Nanobody mutations against a Chlorobium RelE/ParE family toxin

The binder covers a patch of helices, strands and loops on a type II toxin-antitoxin system RelE/ParE family toxin from Chlorobium. This surface mixes arginines with aromatic and aliphatic side chains. All structures and outcomes here are computed, and none has been checked by experiment.

Target sequence: MKYRIVSLAAEDLAGAVNYYEAQRAGLGSDFLDEFEASLDRICQCPDAWREVSHNHRRHLFRRFPYAVLYYNDGNEIIVSGVMNLRMDPEKQRQRIERM

Starting nanobody: QVQLQESGGGLVQAGGSLRLSCAVSGSIVSDLFMDWYRQAPGKQRELVASLLTDGVTNYADSVKGRFTITRDNAKNTVYLQMNSLKPEDTAVYYCHALRLDPEVTNDYAHYWGQGTQVTVSS

The two are predicted to dock like this:
């Protein structure tokens, strides 16, 4: 299944990668690897993961406290966010509502 | 149910040191993402230090080189060693845990301690 990453999600991803790489060389690359693995699982089984609002779902990372936010528009998977799970639950809710 | 209990706060002179403790019950501490946050009066709560489940540590720029987060699996406890304390470090310090379960429940949960006051006088 094909996918597309919206600009806000690409910004989230770049920010997280840069943050972890600044903490330790190679840690940003590990984050990116987990993002790619998450996308592979989403594209294989788009409906398997937790629904967070109407048609929007999230796929949790294992090693990092992050999740991929996405939806299926009927033609492709739209990656709408790479969300820091440390974010205040109300801000998380507000972010999801704007998707 | 995960519960977090902070201790070790208090009043200290600038340049001094304190060690905060966060005792964890209801989960093995190494299964959790453990963090320390702080909140000064009138300010937003900020992340100070974090510990991934594999032991990798991360710090806010304002505390790098002065603060150290550690984990003692045998005591199921996380610590924040705070050295070279400054008046601007004065805040309520909160222990935070994030449990992530991508395989079984496909869900996550936040847990917070009640906070411990740290006051640094000049």
């Amino acid at each position: 299944m094909k996918y597309r990453i919206v600009s806000l999600a690409a910004e989230d991803l770049a920010g997280a990668v840069n943050y972890y790489e600044a903490q330790r060389a190679g840690l940003g690359s590990d984050f990116l690897d987990e993002f790619e693995a998450s996308l592979d699982r989403i594209c294989q089984c788009p409906d398997a993961w937790r629904e967070v609002s109407h048609n929007h779902r999230r796929h949790l990372f294992r090693r990092f406290p992050y999740a991929v936010l996405y939806y299926n528009d009927g033609n492709e998977i739209i990656v709408s966010g790479v969300m820091n799970l440390r974010m205040d639950p109300e801000k998380q809710r507000q972010r999801i509502e704007r998707m | 149910q995960v519960q977090l209990q902070e201790s070790g706060g208090g009043l200290v002179q600038a340049g001094g040191s304190l060690r905060l403790s966060c005792a964890v019950s209801g989960s093995i501490v190494s299964d959790l993402f453990m963090d320390w946050y702080r909140q000064a009066p009138g300010k937003q709560r900020e992340l100070v230090a974090s510990l991934l489940t594999d032991g990798v540590t991360n710090y806010a720029d304002s505390v790098k080189g002065r603060f150290t987060i550690t984990r003692d699996n045998a005591k199921n406890t996380v610590y924040l060693q705070m050295n070279s304390l400054k008046p601007e470090d004065t805040a309520v310090y909160y222990c935070h845990a994030l449990r992530l379960d991508p395989e079984v429940t496909n869900d996550y949960a936040h847990y917070w301690g009640q906070g411990t006051q740290v006051t640094v006088s000049s």

Numbering runs sequentially along each chain, without an antibody scheme. Residues belong to the binder unless marked as the target's. Each candidate is built from, and compared with, the best design so far, called the incumbent.

1. Problem: What does L52->Y/E103->D, in CDR2 and CDR3, do to the starting design?

Solution: The pair is predicted to boost binding and becomes the incumbent. L52 touched only target F64, whereas tyrosine lies against target Y20, F64 and P65 and hydrogen-bonds to target Y20 and R86. D103 keeps the salt bridge to target R62. The ring plausibly fills its aromatic surroundings better, though neither mutation is tested alone.

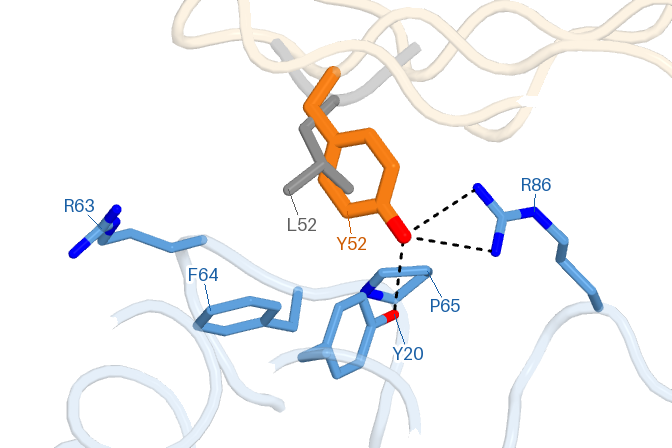
L52->Y beside target Y20, F64, P65 and R86, with the old side chain gray, the new one orange and target residues blue. In every panel, a dashed line is a polar contact in that particular model; a bond that most other predictions lack is treated as absent in the text.

2. Problem: How does D35->I in CDR1 fare?

Solution: It is predicted to be severely damaging. D35 formed a salt bridge with target R86, and with isoleucine the complex cannot be modelled reliably. Leaving that arginine without its countercharge is the likely cost.

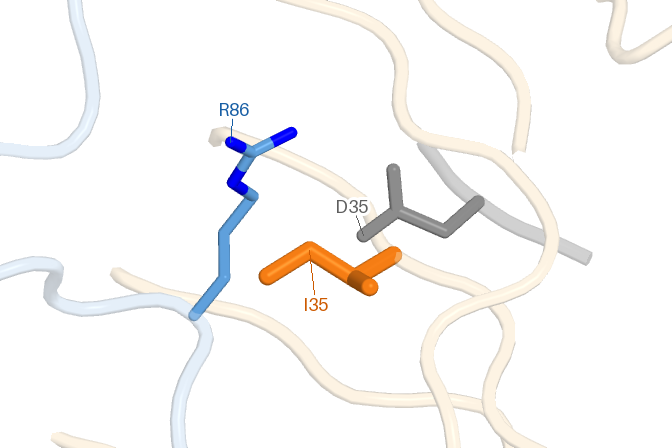
D35->I beside target R86.

3. Problem: What follows from N58->V in CDR2?

Solution: This mutation is predicted to be advantageous and is carried forward. Asparagine touched target Q23, and valine reaches target Y19 as well. A small nonpolar group seems to suit this helix face, even though L98 loses contact with target L85.

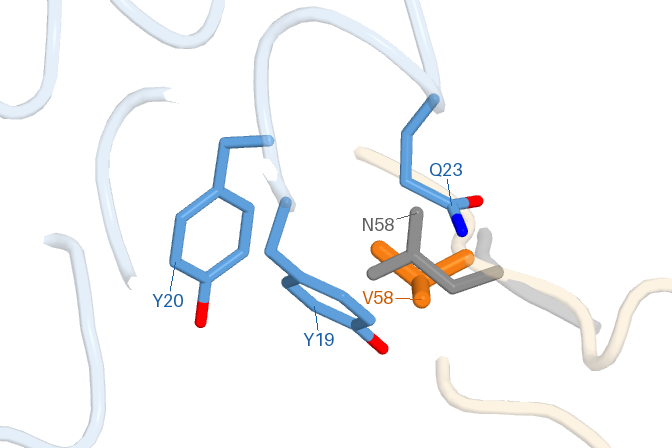
N58->V with target Y19, Y20 and Q23.

4. Problem: What is the effect of S50->R/L100->F, in CDR2 and CDR3?

Solution: The pair is predicted to diminish binding sharply. S50 hydrogen-bonded to target R86 and L100 rested against target L60 and R62, but the candidate has no dependable binding mode. Arginine may repel target R86, or phenylalanine may crowd its site; their effects cannot be separated.

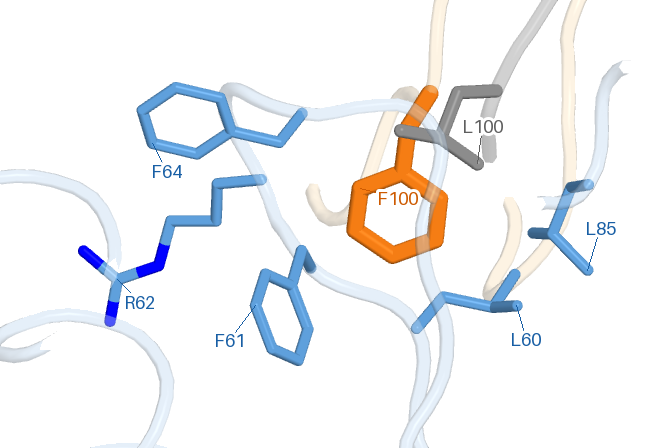
L100->F among target L60, F61, R62, F64 and L85.

5. Problem: How does Y52->F/N106->Q/H110->Q, spanning CDR2 and CDR3, compare?

Solution: Predicted to boost binding, it becomes the incumbent. F52 gives up the hydrogen bond to target Y20 but keeps the ring contacts. Q106 retains the main-chain bond to target R58, touches target W49 and adds hydrogen bonds to the backbone of target A48 and R50. Q110 binds the target backbone at L85, as histidine did, and now also touches target R86 and bonds to target M87. The flexible amides may reach backbone groups more easily, but credit belongs to the set.

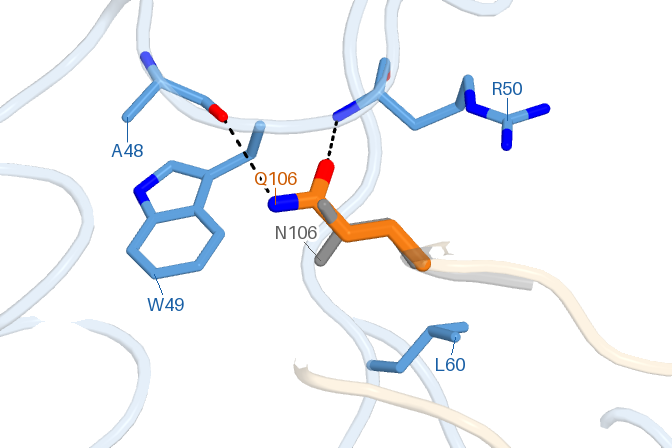
N106->Q near target A48, W49, R50 and L60.

6. Problem: What happens with Y108->E in CDR3?

Solution: The change is predicted to be damaging. Tyrosine lay against target R58, L60, L85 and Q92 and hydrogen-bonded to the last of these. Glutamate finds no lasting partner, and D103 loses its salt bridge to target R62. A charge appears to be a poor substitute for a ring on this partly nonpolar patch.

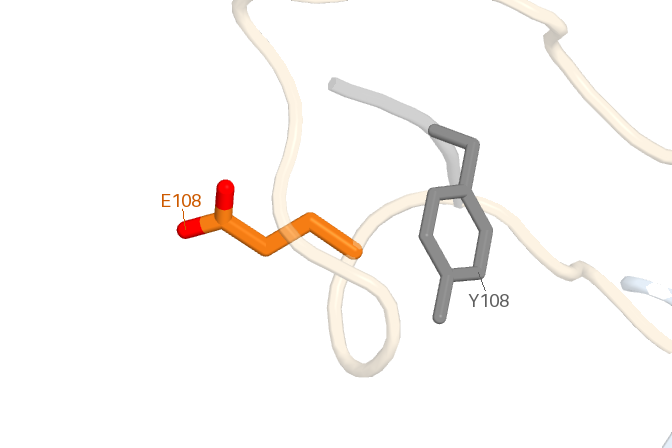
Y108->E with the old binder superimposed on the new pose and no target residue near enough to draw.

7. Problem: What does L100->S/P102->M/Y108->E do in CDR3?

Solution: Binding is predicted to diminish greatly. Serine loses the leucine's contact with target L60, methionine keeps target L60 but loses the proline's contact with target R62, and E108 is again unengaged. The loss exceeds that of Y108->E alone, suggesting that L100, P102 or both help seat the loop.

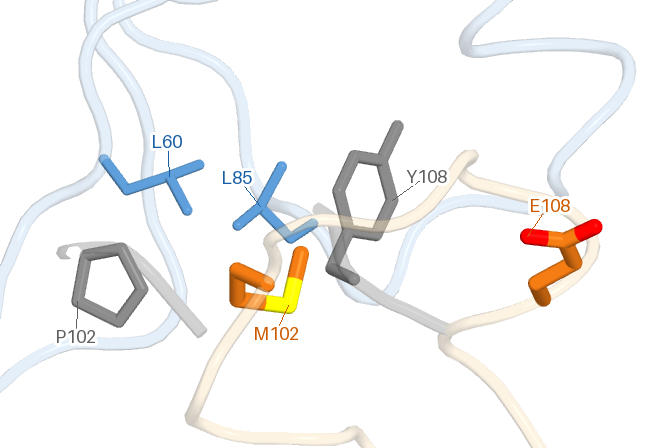
P102->M and Y108->E near target L60 and L85, with the old binder superimposed on the new pose.

8. Problem: How does D107->E in CDR3 compare?

Solution: It is predicted to be tolerated, with no clear gain, so the incumbent stays. Either acid forms salt bridges with target R50 and R58, suggesting that charge matters more than length here.

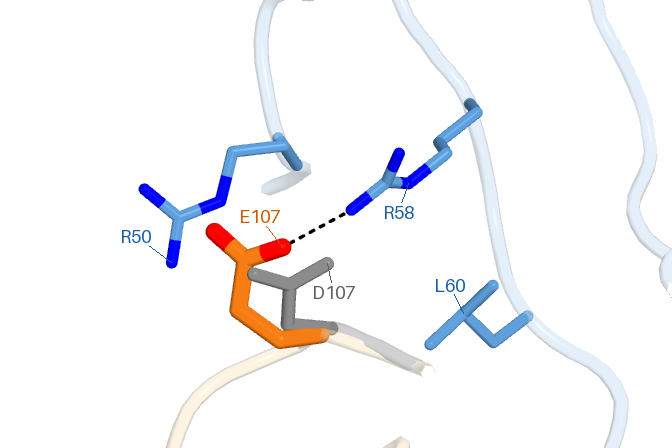
D107->E with target R50, R58 and L60.

9. Problem: What is the outcome of Y108->L?

Solution: Leucine is predicted to be highly damaging. It keeps the tyrosine's contacts with target R58 and L85 but misses target L60 and Q92, so hydrophobicity alone seems insufficient. The contacts do not explain why it fares worse than glutamate.

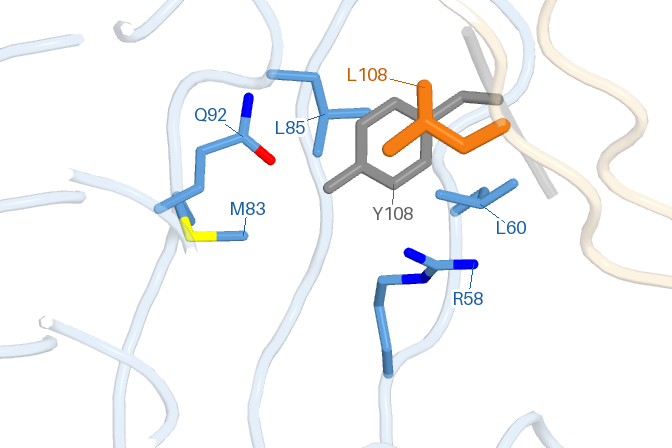
Y108->L among target R58, L60, M83, L85 and Q92.

10. Problem: What comes of L100->P/D103->G/D107->E in CDR3?

Solution: The combination is predicted to diminish binding steeply. Proline only grazes target L60, glycine forfeits the salt bridge to target R62, and E107 pairs with target R50 but no longer target R58. Since D107->E was tolerated alone, suspicion falls on the proline and glycine, which may also reshape the loop.

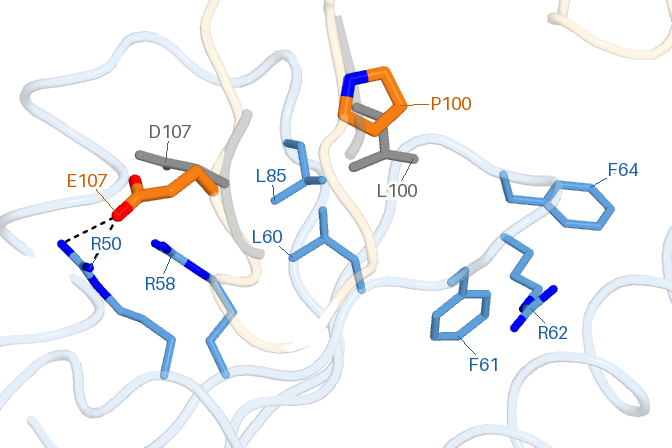
D107->E and L100->P near target R50, R58, L60, R62 and L85.

11. Problem: How does Q106->E/Y108->D/Q110->E in CDR3 fare?

Solution: These mutations are predicted to be severely damaging. No trustworthy complex emerges to compare with the glutamines' backbone bonds and the tyrosine's broad contact. Despite the target's arginines, carboxylates may be unsuitable here because they cannot donate hydrogen bonds to backbone carbonyls. Y108 is also gone, so no single mutation can be blamed.

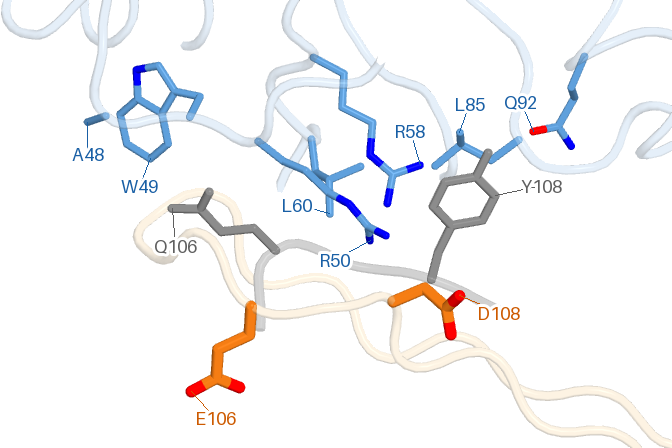
Y108->D and Q106->E near target A48, W49, R50, R58, L85 and Q92.

12. Problem: What does V56->I do in CDR2?

Solution: Predicted binding is essentially unchanged, and valine is retained. Both side chains touch target L27, while V58 loses contact with target Y20. The extra carbon appears to add little.

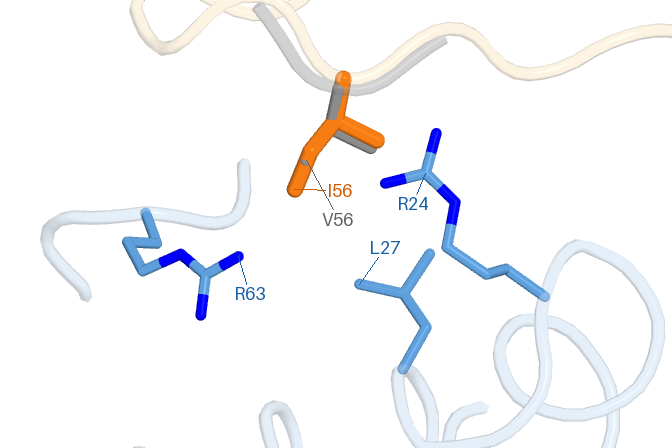
V56->I with target R24, L27 and R63.

13. Problem: What follows from Y108->V?

Solution: Valine is predicted to diminish binding. It touches target L60 and L85 but lacks the tyrosine's contacts with target R58 and Q92, probably because it is too short to span the site.

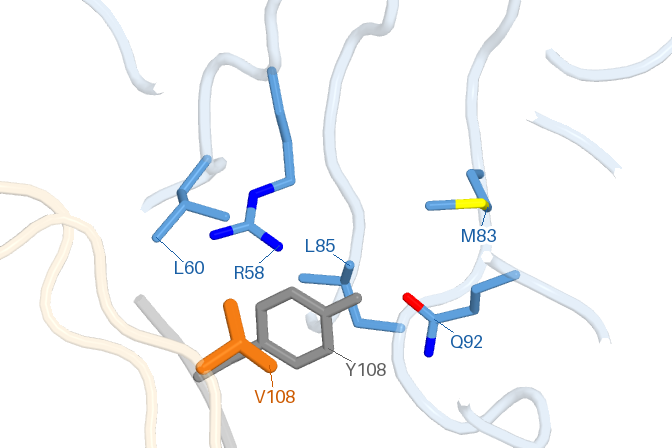
Y108->V among target R58, L60, M83, L85 and Q92.

14. Problem: What is the effect of L98->F/Y108->F in CDR3?

Solution: Together they are predicted to be damaging. F98 keeps target P65 and L85 and adds target R86, while H96 and Q110 lose touch with that arginine. F108 retains target R58 and L85 but loses target L60 and Q92. The missing hydroxyl may matter, though the bulkier F98 could also be responsible.

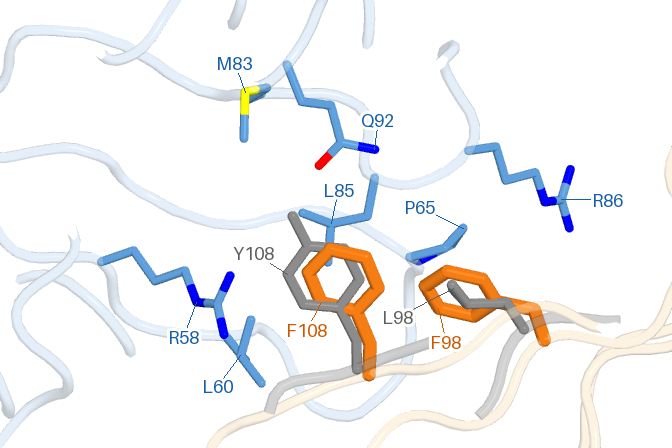
Y108->F and L98->F near target R58, L60, P65, L85, R86 and Q92.

15. Problem: How does D107->T/Y108->S in CDR3 compare?

Solution: The pair is predicted to diminish binding. Threonine merely brushes target R50 and R58, where aspartate made salt bridges. Serine hydrogen-bonds to target R58 but loses the ring's contacts. Either loss could account for the result.

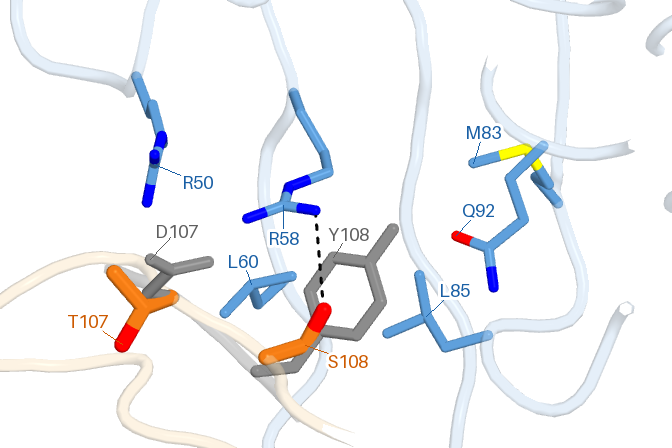
Y108->S and D107->T near target R50, R58, L60, L85 and Q92.

16. Problem: What does I28->S/F52->A/D103->E, one mutation in each CDR, do?

Solution: This candidate is predicted to be damaging. Position 28 has no persistent target contact either way, and E103 preserves the salt bridge to target R62. Alanine abandons target Y20, F64 and P65 and only skims target R63, making the lost ring the likeliest cause, although it is not isolated.

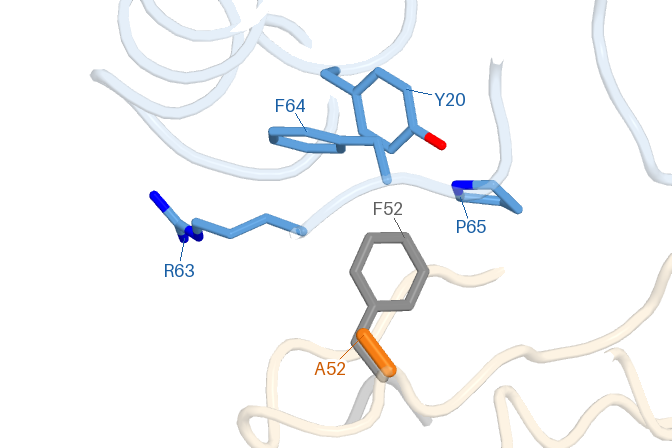
F52->A beside target Y20, R63, F64 and P65.

The best design overall is candidate 5, carrying L52->F/N58->V/E103->D/N106->Q/H110->Q relative to the start. It is predicted to bind far better than the starting nanobody, with a confidently modelled interface.

Final sequence: QVQLQESGGGLVQAGGSLRLSCAVSGSIVSDLFMDWYRQAPGKQRELVASLFTDGVTVYADSVKGRFTITRDNAKNTVYLQMNSLKPEDTAVYYCHALRLDPDVTQDYAQYWGQGTQVTVSS

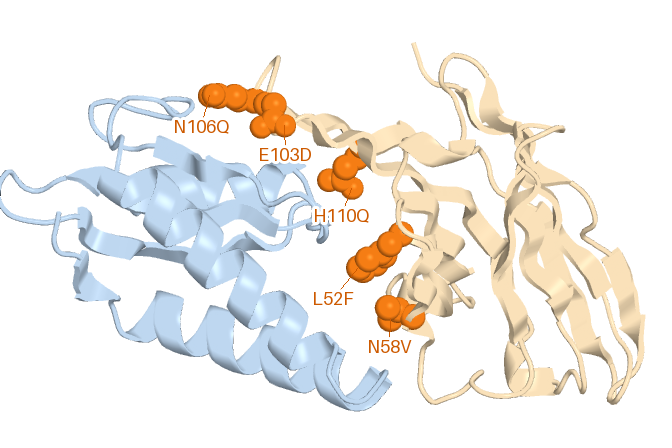
The final complex, with the target pale blue, the binder pale orange and side chains that differ from the start as orange spheres.

The predictions favor acids placed directly opposite the target's arginines: D35 at target R86, D103 at target R62, and aspartate or glutamate at 107 for target R50 and R58. D54 pairs with target R63 but is never varied. They also favor an aromatic ring at 52 against target Y20, F64 and P65, valine at 58 on the target helix, and glutamines at 106 and 110 for the target backbone, though the ring and glutamines arrive alongside other mutations. Position 108 wants tyrosine, which spans target R58, L60, L85 and Q92; every candidate replacing it fares worse.

The predictions argue against removing the charge at 35, shrinking 52, or swapping the neutral residues at 106, 108 and 110 for acids. On the evidence of combined mutations only, they also favor leaving S50, L100 and P102 in place.